# Fitting a minibinder to a death-on-curing toxin

A tyrosine projects from one helix of the target, offering its aromatic ring to two binder helices at once. Beside it runs a hydrophobic strip with charged residues along its edges. The target is a type II toxin-antitoxin system death-on-curing family toxin from Paenibacillus, possibly just one domain of it, and the binder is a 63-residue protein with three helices.

Target sequence: MYIQLTPRQIMEIHDAELAESNGLAGIREPGYLDFISEKPFSVVFGEEQYPGLFYKAAVLMEGLITSHCFYDANKRTGVLVTYVFLGLNGFELDADPEELFNVAILVATKKIGIQALAAWLEKNSYKNG

Starting binder: MSKKEKREIYRKRFKEFKKILTALIASDDPGTSLSERLKESLSPETREAFKEFIEFLKRIDDV

Modelled complex:
Amino acid sequence: MYIQLTPRQIMEIHDAELAESNGLAGIREPGYLDFISEKPFSVVFGEEQYPGLFYKAAVLMEGLITSHCFYDANKRTGVLVTYVFLGLNGFELDADPEELFNVAILVATKKIGIQALAAWLEKNSYKNG
Amino acid sequence: MSKKEKREIYRKRFKEFKKILTALIASDDPGTSLSERLKESLSPETREAFKEFIEFLKRIDDV
């Protein structure tokens, strides 16, 4: 149904971002990266926990931004991974940069809920032709 | 060139970056790191847009 990003793919995005910066390399919590990668596709008693593309994207973005899976660049990785996740699934996230910055801060400070984040992502995403 | 025109040029280049990044991730099992594949795939202009976006995003880390 929807394309899931693997832990390896997320790690590669993180490492590519760090190649452009003087960040501290490495994964702090390897098991948590596995968990976050799979969480959007979680099924409990036959029920999808996060039905819908943008709900899954919000879970992924929130998990990466808040989890401290990496020693550095967790917030930036969460943003870039969200772009790629939506792109793999046929949508382009195209938001005003300052609005994106503000939403990422709300996610990082836990001042936006998953449903509201999903709605924002959907409002600012456009189907690739 | 005005600030508005510069932002539109960077928006277009960043759109191209997102498209290339997604395509490279979608490739099966690359033996070469994503960083090196981006280096080979991005024009200098598109790579500059990526760098500017990363510098913008680094501001998030200050919170």

Structures are modelled and binding effects are judged by a computed score; neither is measured. Each trial mutates the best design so far, and its mutations carry forward only if the result is superior. Mutations always refer to the binder.

## The third helix and its neighbours

What happens when Phe50Met/Phe53Ile removes two aromatic rings from the third helix? The design is inferior by the score. Met50 still rests against target Glu20, but Ile53 finds no lasting partner, whereas Phe53 lies among target Val79, Leu80, Leu100 and the projecting tyrosine, Tyr83. The shorter, branched isoleucine probably cannot fill that hydrophobic hollow, although the two mutations are not tested separately.

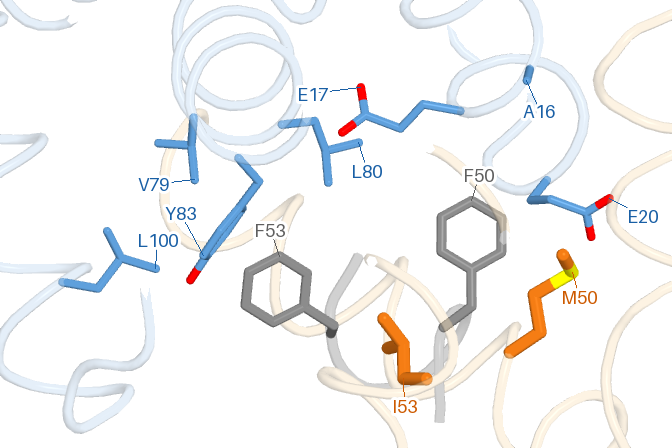
Phe53Ile and Phe50Met, with old side chains gray, new ones orange and target residues blue, including Glu20, Val79, Leu80, Tyr83 and Leu100. Here and below, any dashes link polar atoms that lie close in one sampled model; the text follows the consensus of the predictions, so the two can differ.

How does the binder respond to Leu34Tyr/Asp61Gln, in the second helix and the tail? The predicted effect is strongly negative. Originally, Leu34 lies against target Glu12, Ile13 and Ala16, while Asp61 forms a salt bridge with target Arg76 despite the nearby negative charge of target Asp72. The mutant cannot be placed reliably on the target, so its contacts offer no explanation. Crowding by the larger tyrosine is one possibility, but either mutation could contribute.

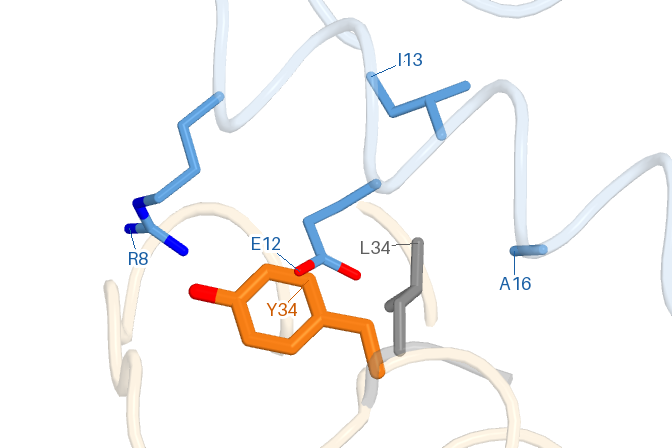
Leu34Tyr with target Arg8, Glu12, Ile13 and Ala16.

Does Val63Asn, which makes the binder's terminal residue polar, change the picture? By the score, it makes no real difference. Valine leans on target Ile105, and asparagine only grazes it, while binder Asp61 settles against target Arg76. That terminal hydrophobic contact appears dispensable.

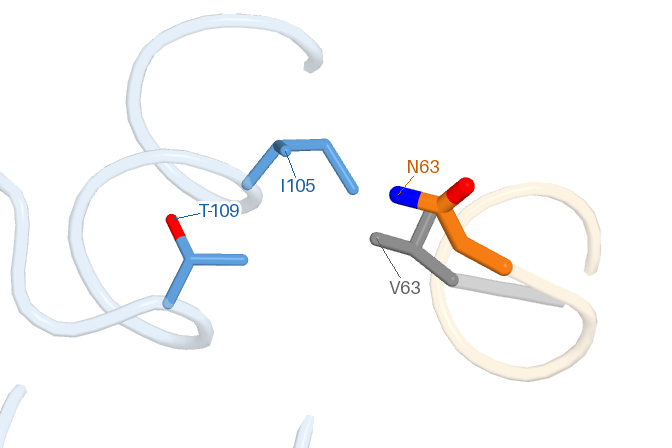
Val63Asn with target Ile105 and Thr109.

## The first and second helices

What follows from Lys18Ala/Leu34Met, one mutation in each of these helices? The predicted effect is neutral. Ala18 still touches target Tyr83 but gives up lysine's salt bridge to target Glu92 and its hydrogen bond to the backbone of target Leu93. Flexible Met34 keeps leucine's partners and adds a backbone hydrogen bond to target Glu12. Binder Arg7 also gains salt bridges to target Asp96 and Glu98, so gains may be offsetting losses.

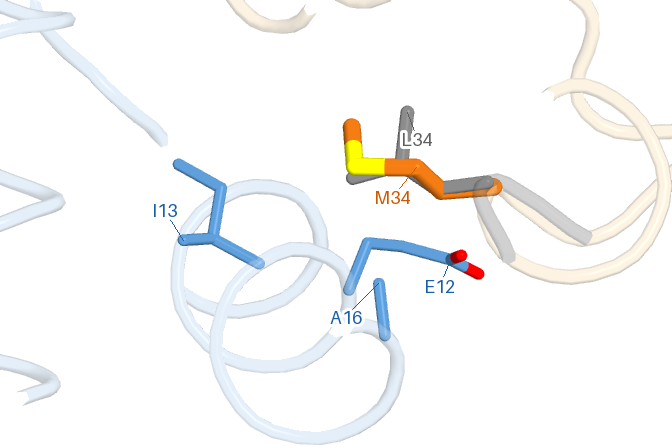
Leu34Met with target Glu12, Ile13 and Ala16.

And if Thr22Phe places a large ring on the first helix? This design is inferior by the score. Threonine sits against target Gly87 and Leu88, while phenylalanine lies across target Tyr83, Val84 and Gly87. Elsewhere, binder Ile25 loses its backbone hydrogen bond to target Gln9, and binder Phe53 parts from target Leu80. A glycine lets another helix approach closely, so a bulky group opposite it may disturb the surrounding fit.

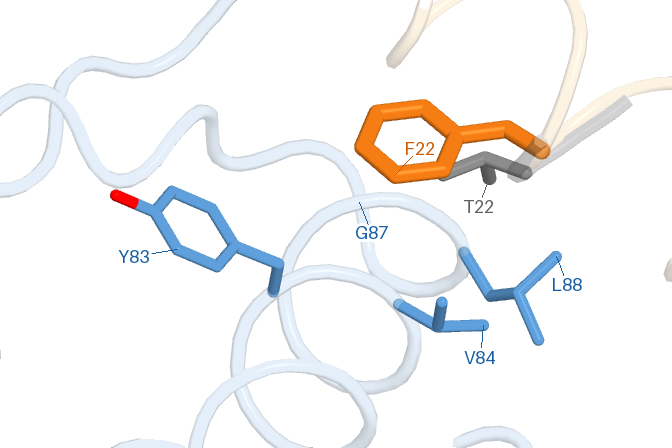
Thr22Phe with target Tyr83, Val84, Gly87 and Leu88.

## The charged rim

What does Lys51Arg, an exchange of positive side chains on the third helix, accomplish? The score stays about level. Lysine merely rests against target Glu20, whereas arginine forms a salt bridge with it. Binder Arg47 already pairs with that glutamate, which may leave little for a second bridge to add.

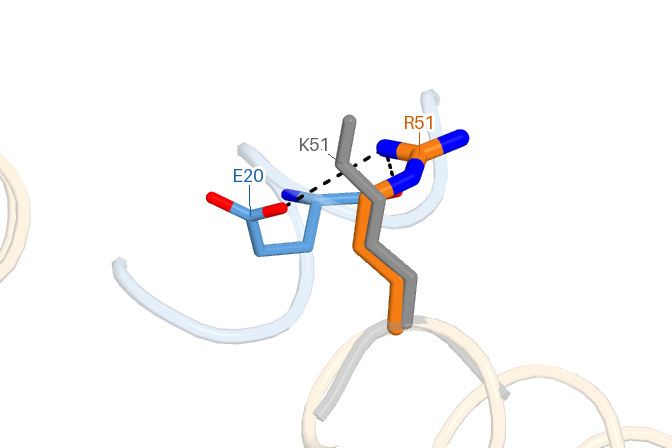
Lys51Arg with target Glu20.

How do two new acids fare, with Ser33Asp/Arg59Glu in a loop and the third helix? Their predicted effect is negative. Position 33 has no stable contact with the target before or after. Glu59 stays against target Phe101 but loses arginine's salt bridge to target Glu98. Putting a negative charge near that glutamate is a plausible cost, though an indirect effect of Asp33 cannot be excluded.

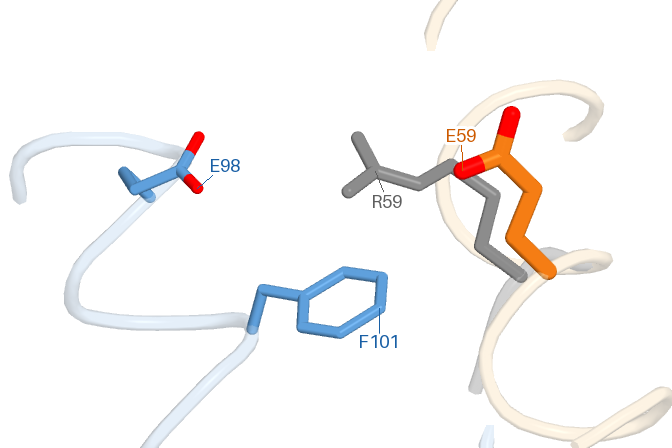
Arg59Glu with target Glu98 and Phe101.

What if Arg37Ala/Phe50Tyr trims a side chain on the second helix and adds a hydroxyl on the third? The result is comparable by the score. Arg37 only brushes target Glu12, so alanine has little to lose, and Tyr50 meets target Glu20 as phenylalanine does. Among other shifts, the bridge from binder Arg59 to target Glu98 disappears here too, suggesting that its loss alone does not explain the preceding trial.

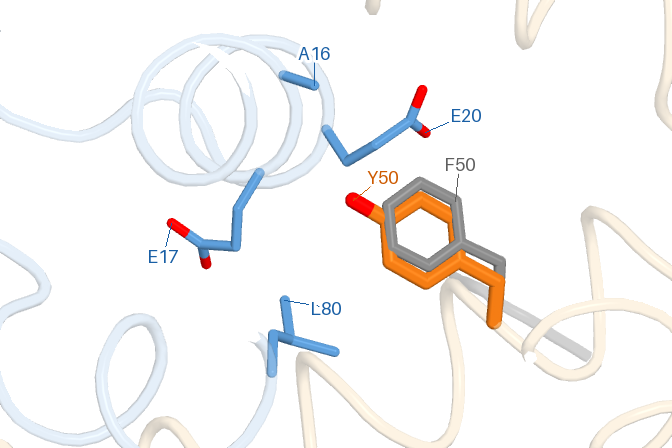
Phe50Tyr with target Ala16, Glu17, Glu20 and Leu80.

Does it matter when Lys58Thr puts a short, uncharged side chain on the third helix? Predicted binding is essentially unchanged. Lysine lies alongside target Arg76, and threonine hydrogen-bonds to it instead, apparently an even trade.

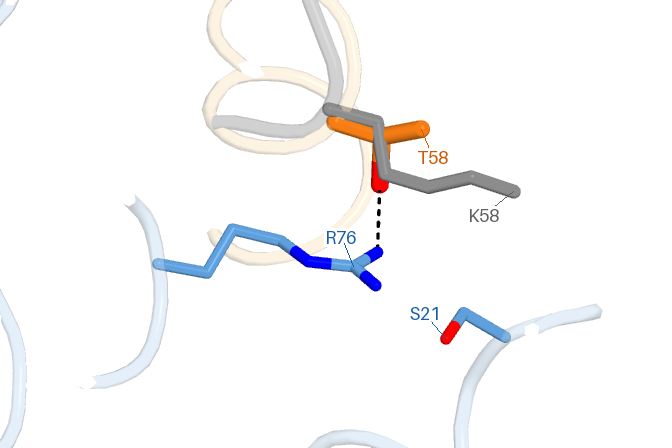
Lys58Thr with target Ser21 and Arg76.

What comes of Arg11Phe/Lys18Val, which makes two basic positions on the first helix hydrophobic? The score marks this design as inferior. Phe11 touches target Pro97 in place of arginine's salt bridge to target Asp94. Val18 keeps target Tyr83 but loses the polar links to target Glu92 and Leu93. This acidic edge probably suits positive partners. The earlier tolerance of Ala18 points toward Arg11Phe or the combined loss, without proving either.

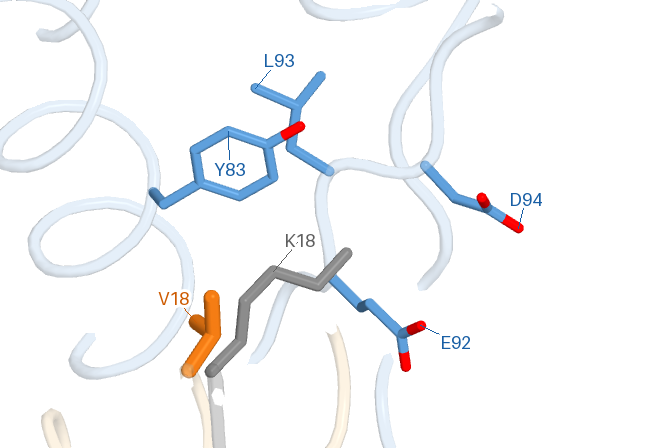
Lys18Val with target Tyr83, Glu92, Leu93 and Asp94.

Where does Ser35Gly/Asp61Gly, removing side chains from the second helix and the tail, leave the design? It remains about equal by the score. Gly35 retains only a trace of serine's contact with target Ala16, and Gly61 just skims target Lys75. Removing Asp61 takes away both an attraction to target Arg76 and a repulsion from target Asp72, which may roughly cancel. The starting binder is still the best design so far.

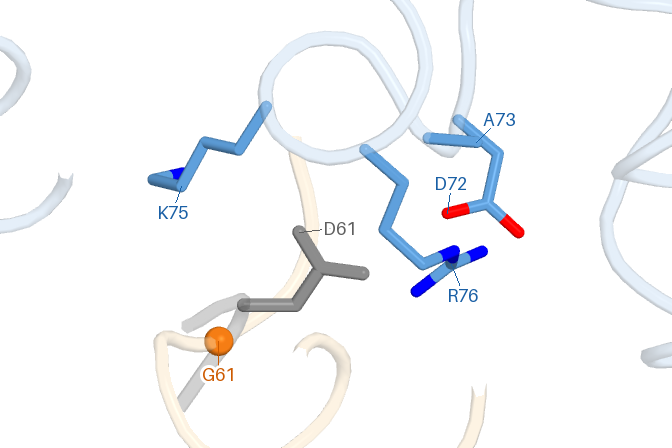
Asp61Gly with target Asp72, Ala73, Lys75 and Arg76.

## The tip of the first helix

How much does one carbon count when Ile25Val shortens a side chain near the end of the first helix? The predicted effect is positive, and this becomes the best design so far. Valine keeps isoleucine's contacts with target Gln9, Ile13 and Val84, including the backbone hydrogen bond to Gln9. Binder Leu34 gains a backbone hydrogen bond to target Glu12, but that bond also appears in neutral and inferior designs. The smaller side chain may seat more comfortably, though the contacts do not settle the reason.

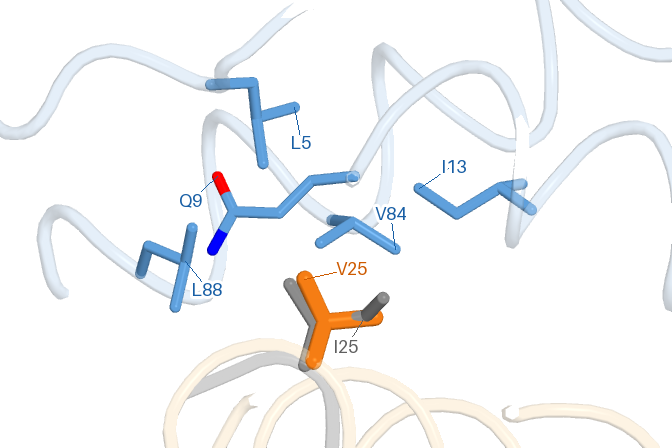
Ile25Val with target Leu5, Gln9, Ile13, Val84 and Leu88.

## Where the third helix meets the tail

With Val25 carried forward, what does Lys18Val/Ile60His do in the first and third helices? Its predicted effect is negligible. Val18 again keeps only target Tyr83. Ile60 touches target Lys75, Phe101 and Ile105, whereas the more polar histidine keeps Phe101, lets go of Ile105 and makes a backbone hydrogen bond to Lys75. Val18 is tolerated here with binder Arg11 present and making extra contacts, which strengthens the suspicion that the arginine matters.

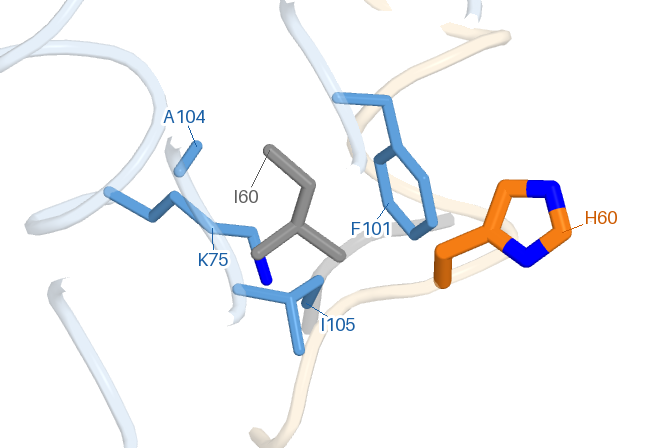
Ile60His with target Lys75, Phe101, Ala104 and Ile105.

What about Lys15Asn/Ile60Trp, in the same two helices? Neither this variant nor the best design so far is clearly superior by the score. Tryptophan keeps isoleucine's partners, adds target Arg76, Val79 and Ala104, and hydrogen-bonds to the backbone of target Phe101. Meanwhile, Asn15 lacks lysine's salt bridge to target Glu92, and binder Leu57 and Val63 lose target Val79 and Ile105, respectively. The large ring may partly take over surface that its neighbours already cover.

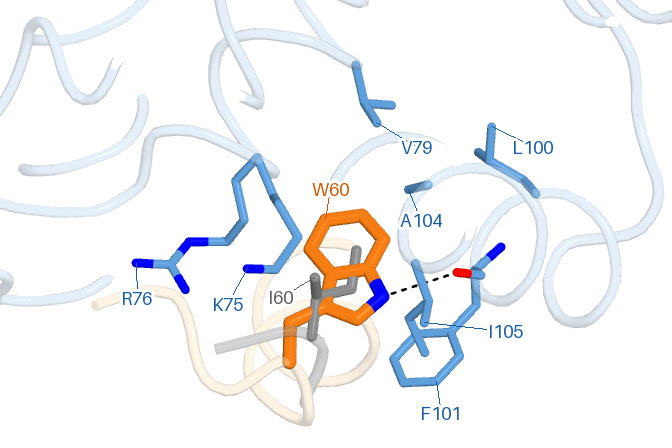
Ile60Trp with target Lys75, Arg76, Val79, Phe101, Ala104 and Ile105.

How does Lys6Arg/Phe56Met, again in the first and third helices, compare? The score hardly moves. Neither residue at position 6 holds a contact with the target. Met56 keeps phenylalanine's contacts with target Pro97 and Phe101 and drops only target Glu98, so a flexible hydrophobic side chain seems sufficient here.

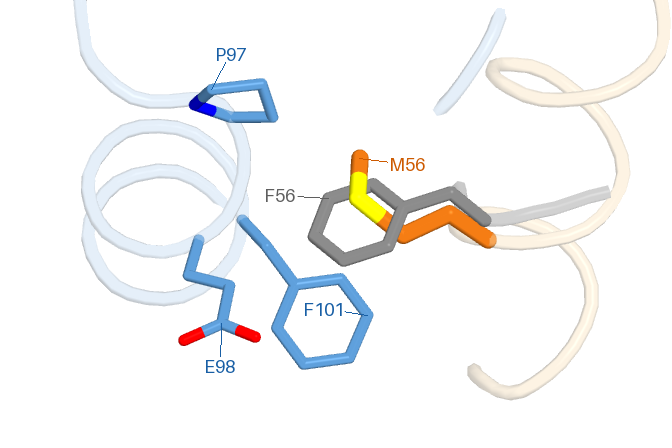
Phe56Met with target Pro97, Glu98 and Phe101.

What happens when two familiar tail mutations meet in Asp61Gly/Val63Asn? The design is superior by the score, and both are kept. Gly61 gives up aspartate's bridge to target Arg76 and its proximity to target Asp72, and makes a backbone hydrogen bond to target Lys75. Asn63 exchanges valine's contact with target Ile105 for a hydrogen bond to target His68. Binder Arg59 loses its bridge to target Glu98.

Neither new hydrogen bond appears in the earlier, neutral trials containing these mutations. Glycine's flexibility may let the tail carry asparagine to a new partner, although those trials also lack Val25, so the cooperation remains an inference.

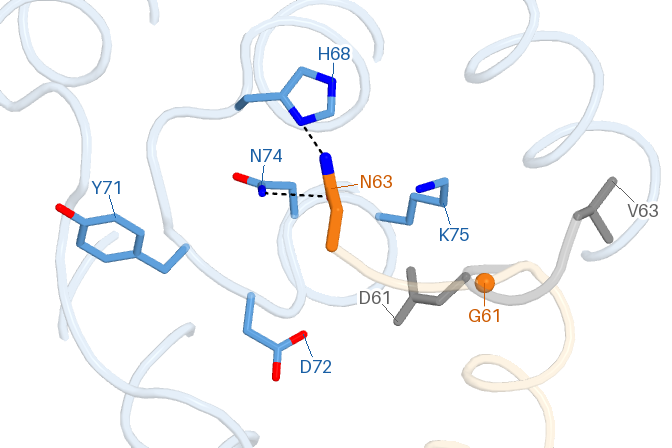
Val63Asn and Asp61Gly, with the old binder laid onto the new pose, beside target His68, Tyr71, Asp72, Asn74 and Lys75.

## The whole interface

The best design overall carries Ile25Val/Asp61Gly/Val63Asn. It is superior to the start by the score, and its interface is predicted with confidence.

Final binder: MSKKEKREIYRKRFKEFKKILTALVASDDPGTSLSERLKESLSPETREAFKEFIEFLKRIGDN

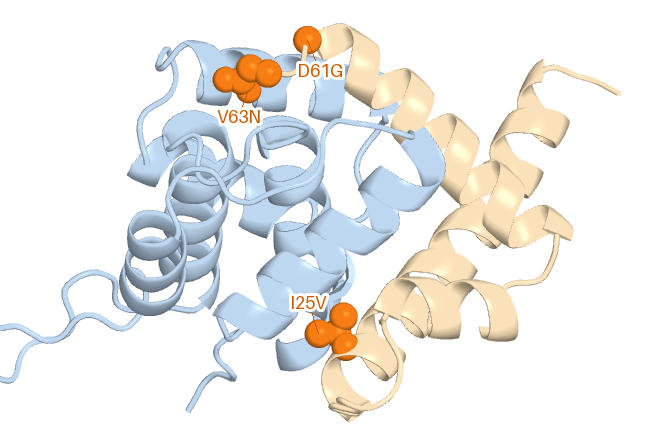
The final complex, with the target pale blue, the binder pale orange and the side chains that differ from the start as orange spheres.

The predictions favor a hydrophobic centre, with binder Phe53 among target Val79, Leu80, Tyr83 and Leu100. Binder Phe14, Leu21 and Leu57 extend that surface, though they are untested. On the first helix, compact side chains are preferred: threonine over phenylalanine at 22, and valine over isoleucine at 25. Binder positions 34 and 56 accept methionine, and position 60 tolerates varied shapes against target Phe101, all within paired mutations.

At the edges, the predictions favor keeping positive charge toward the target's acids, most plausibly binder Arg11 opposite target Asp94, while the bridges from binder Lys15 and Lys18 each appear expendable. In the tail, they favor flexible Gly61 together with polar Asn63, reaching target Lys75 and His68, while binder Asp62 pairs with target Arg76.

The changes to avoid are those found in designs with weaker predicted binding: a bulky ring at binder position 22, losing the rings at 50 and 53 together, making both 11 and 18 hydrophobic, placing acids at both 33 and 59, and above all Leu34Tyr/Asp61Gln.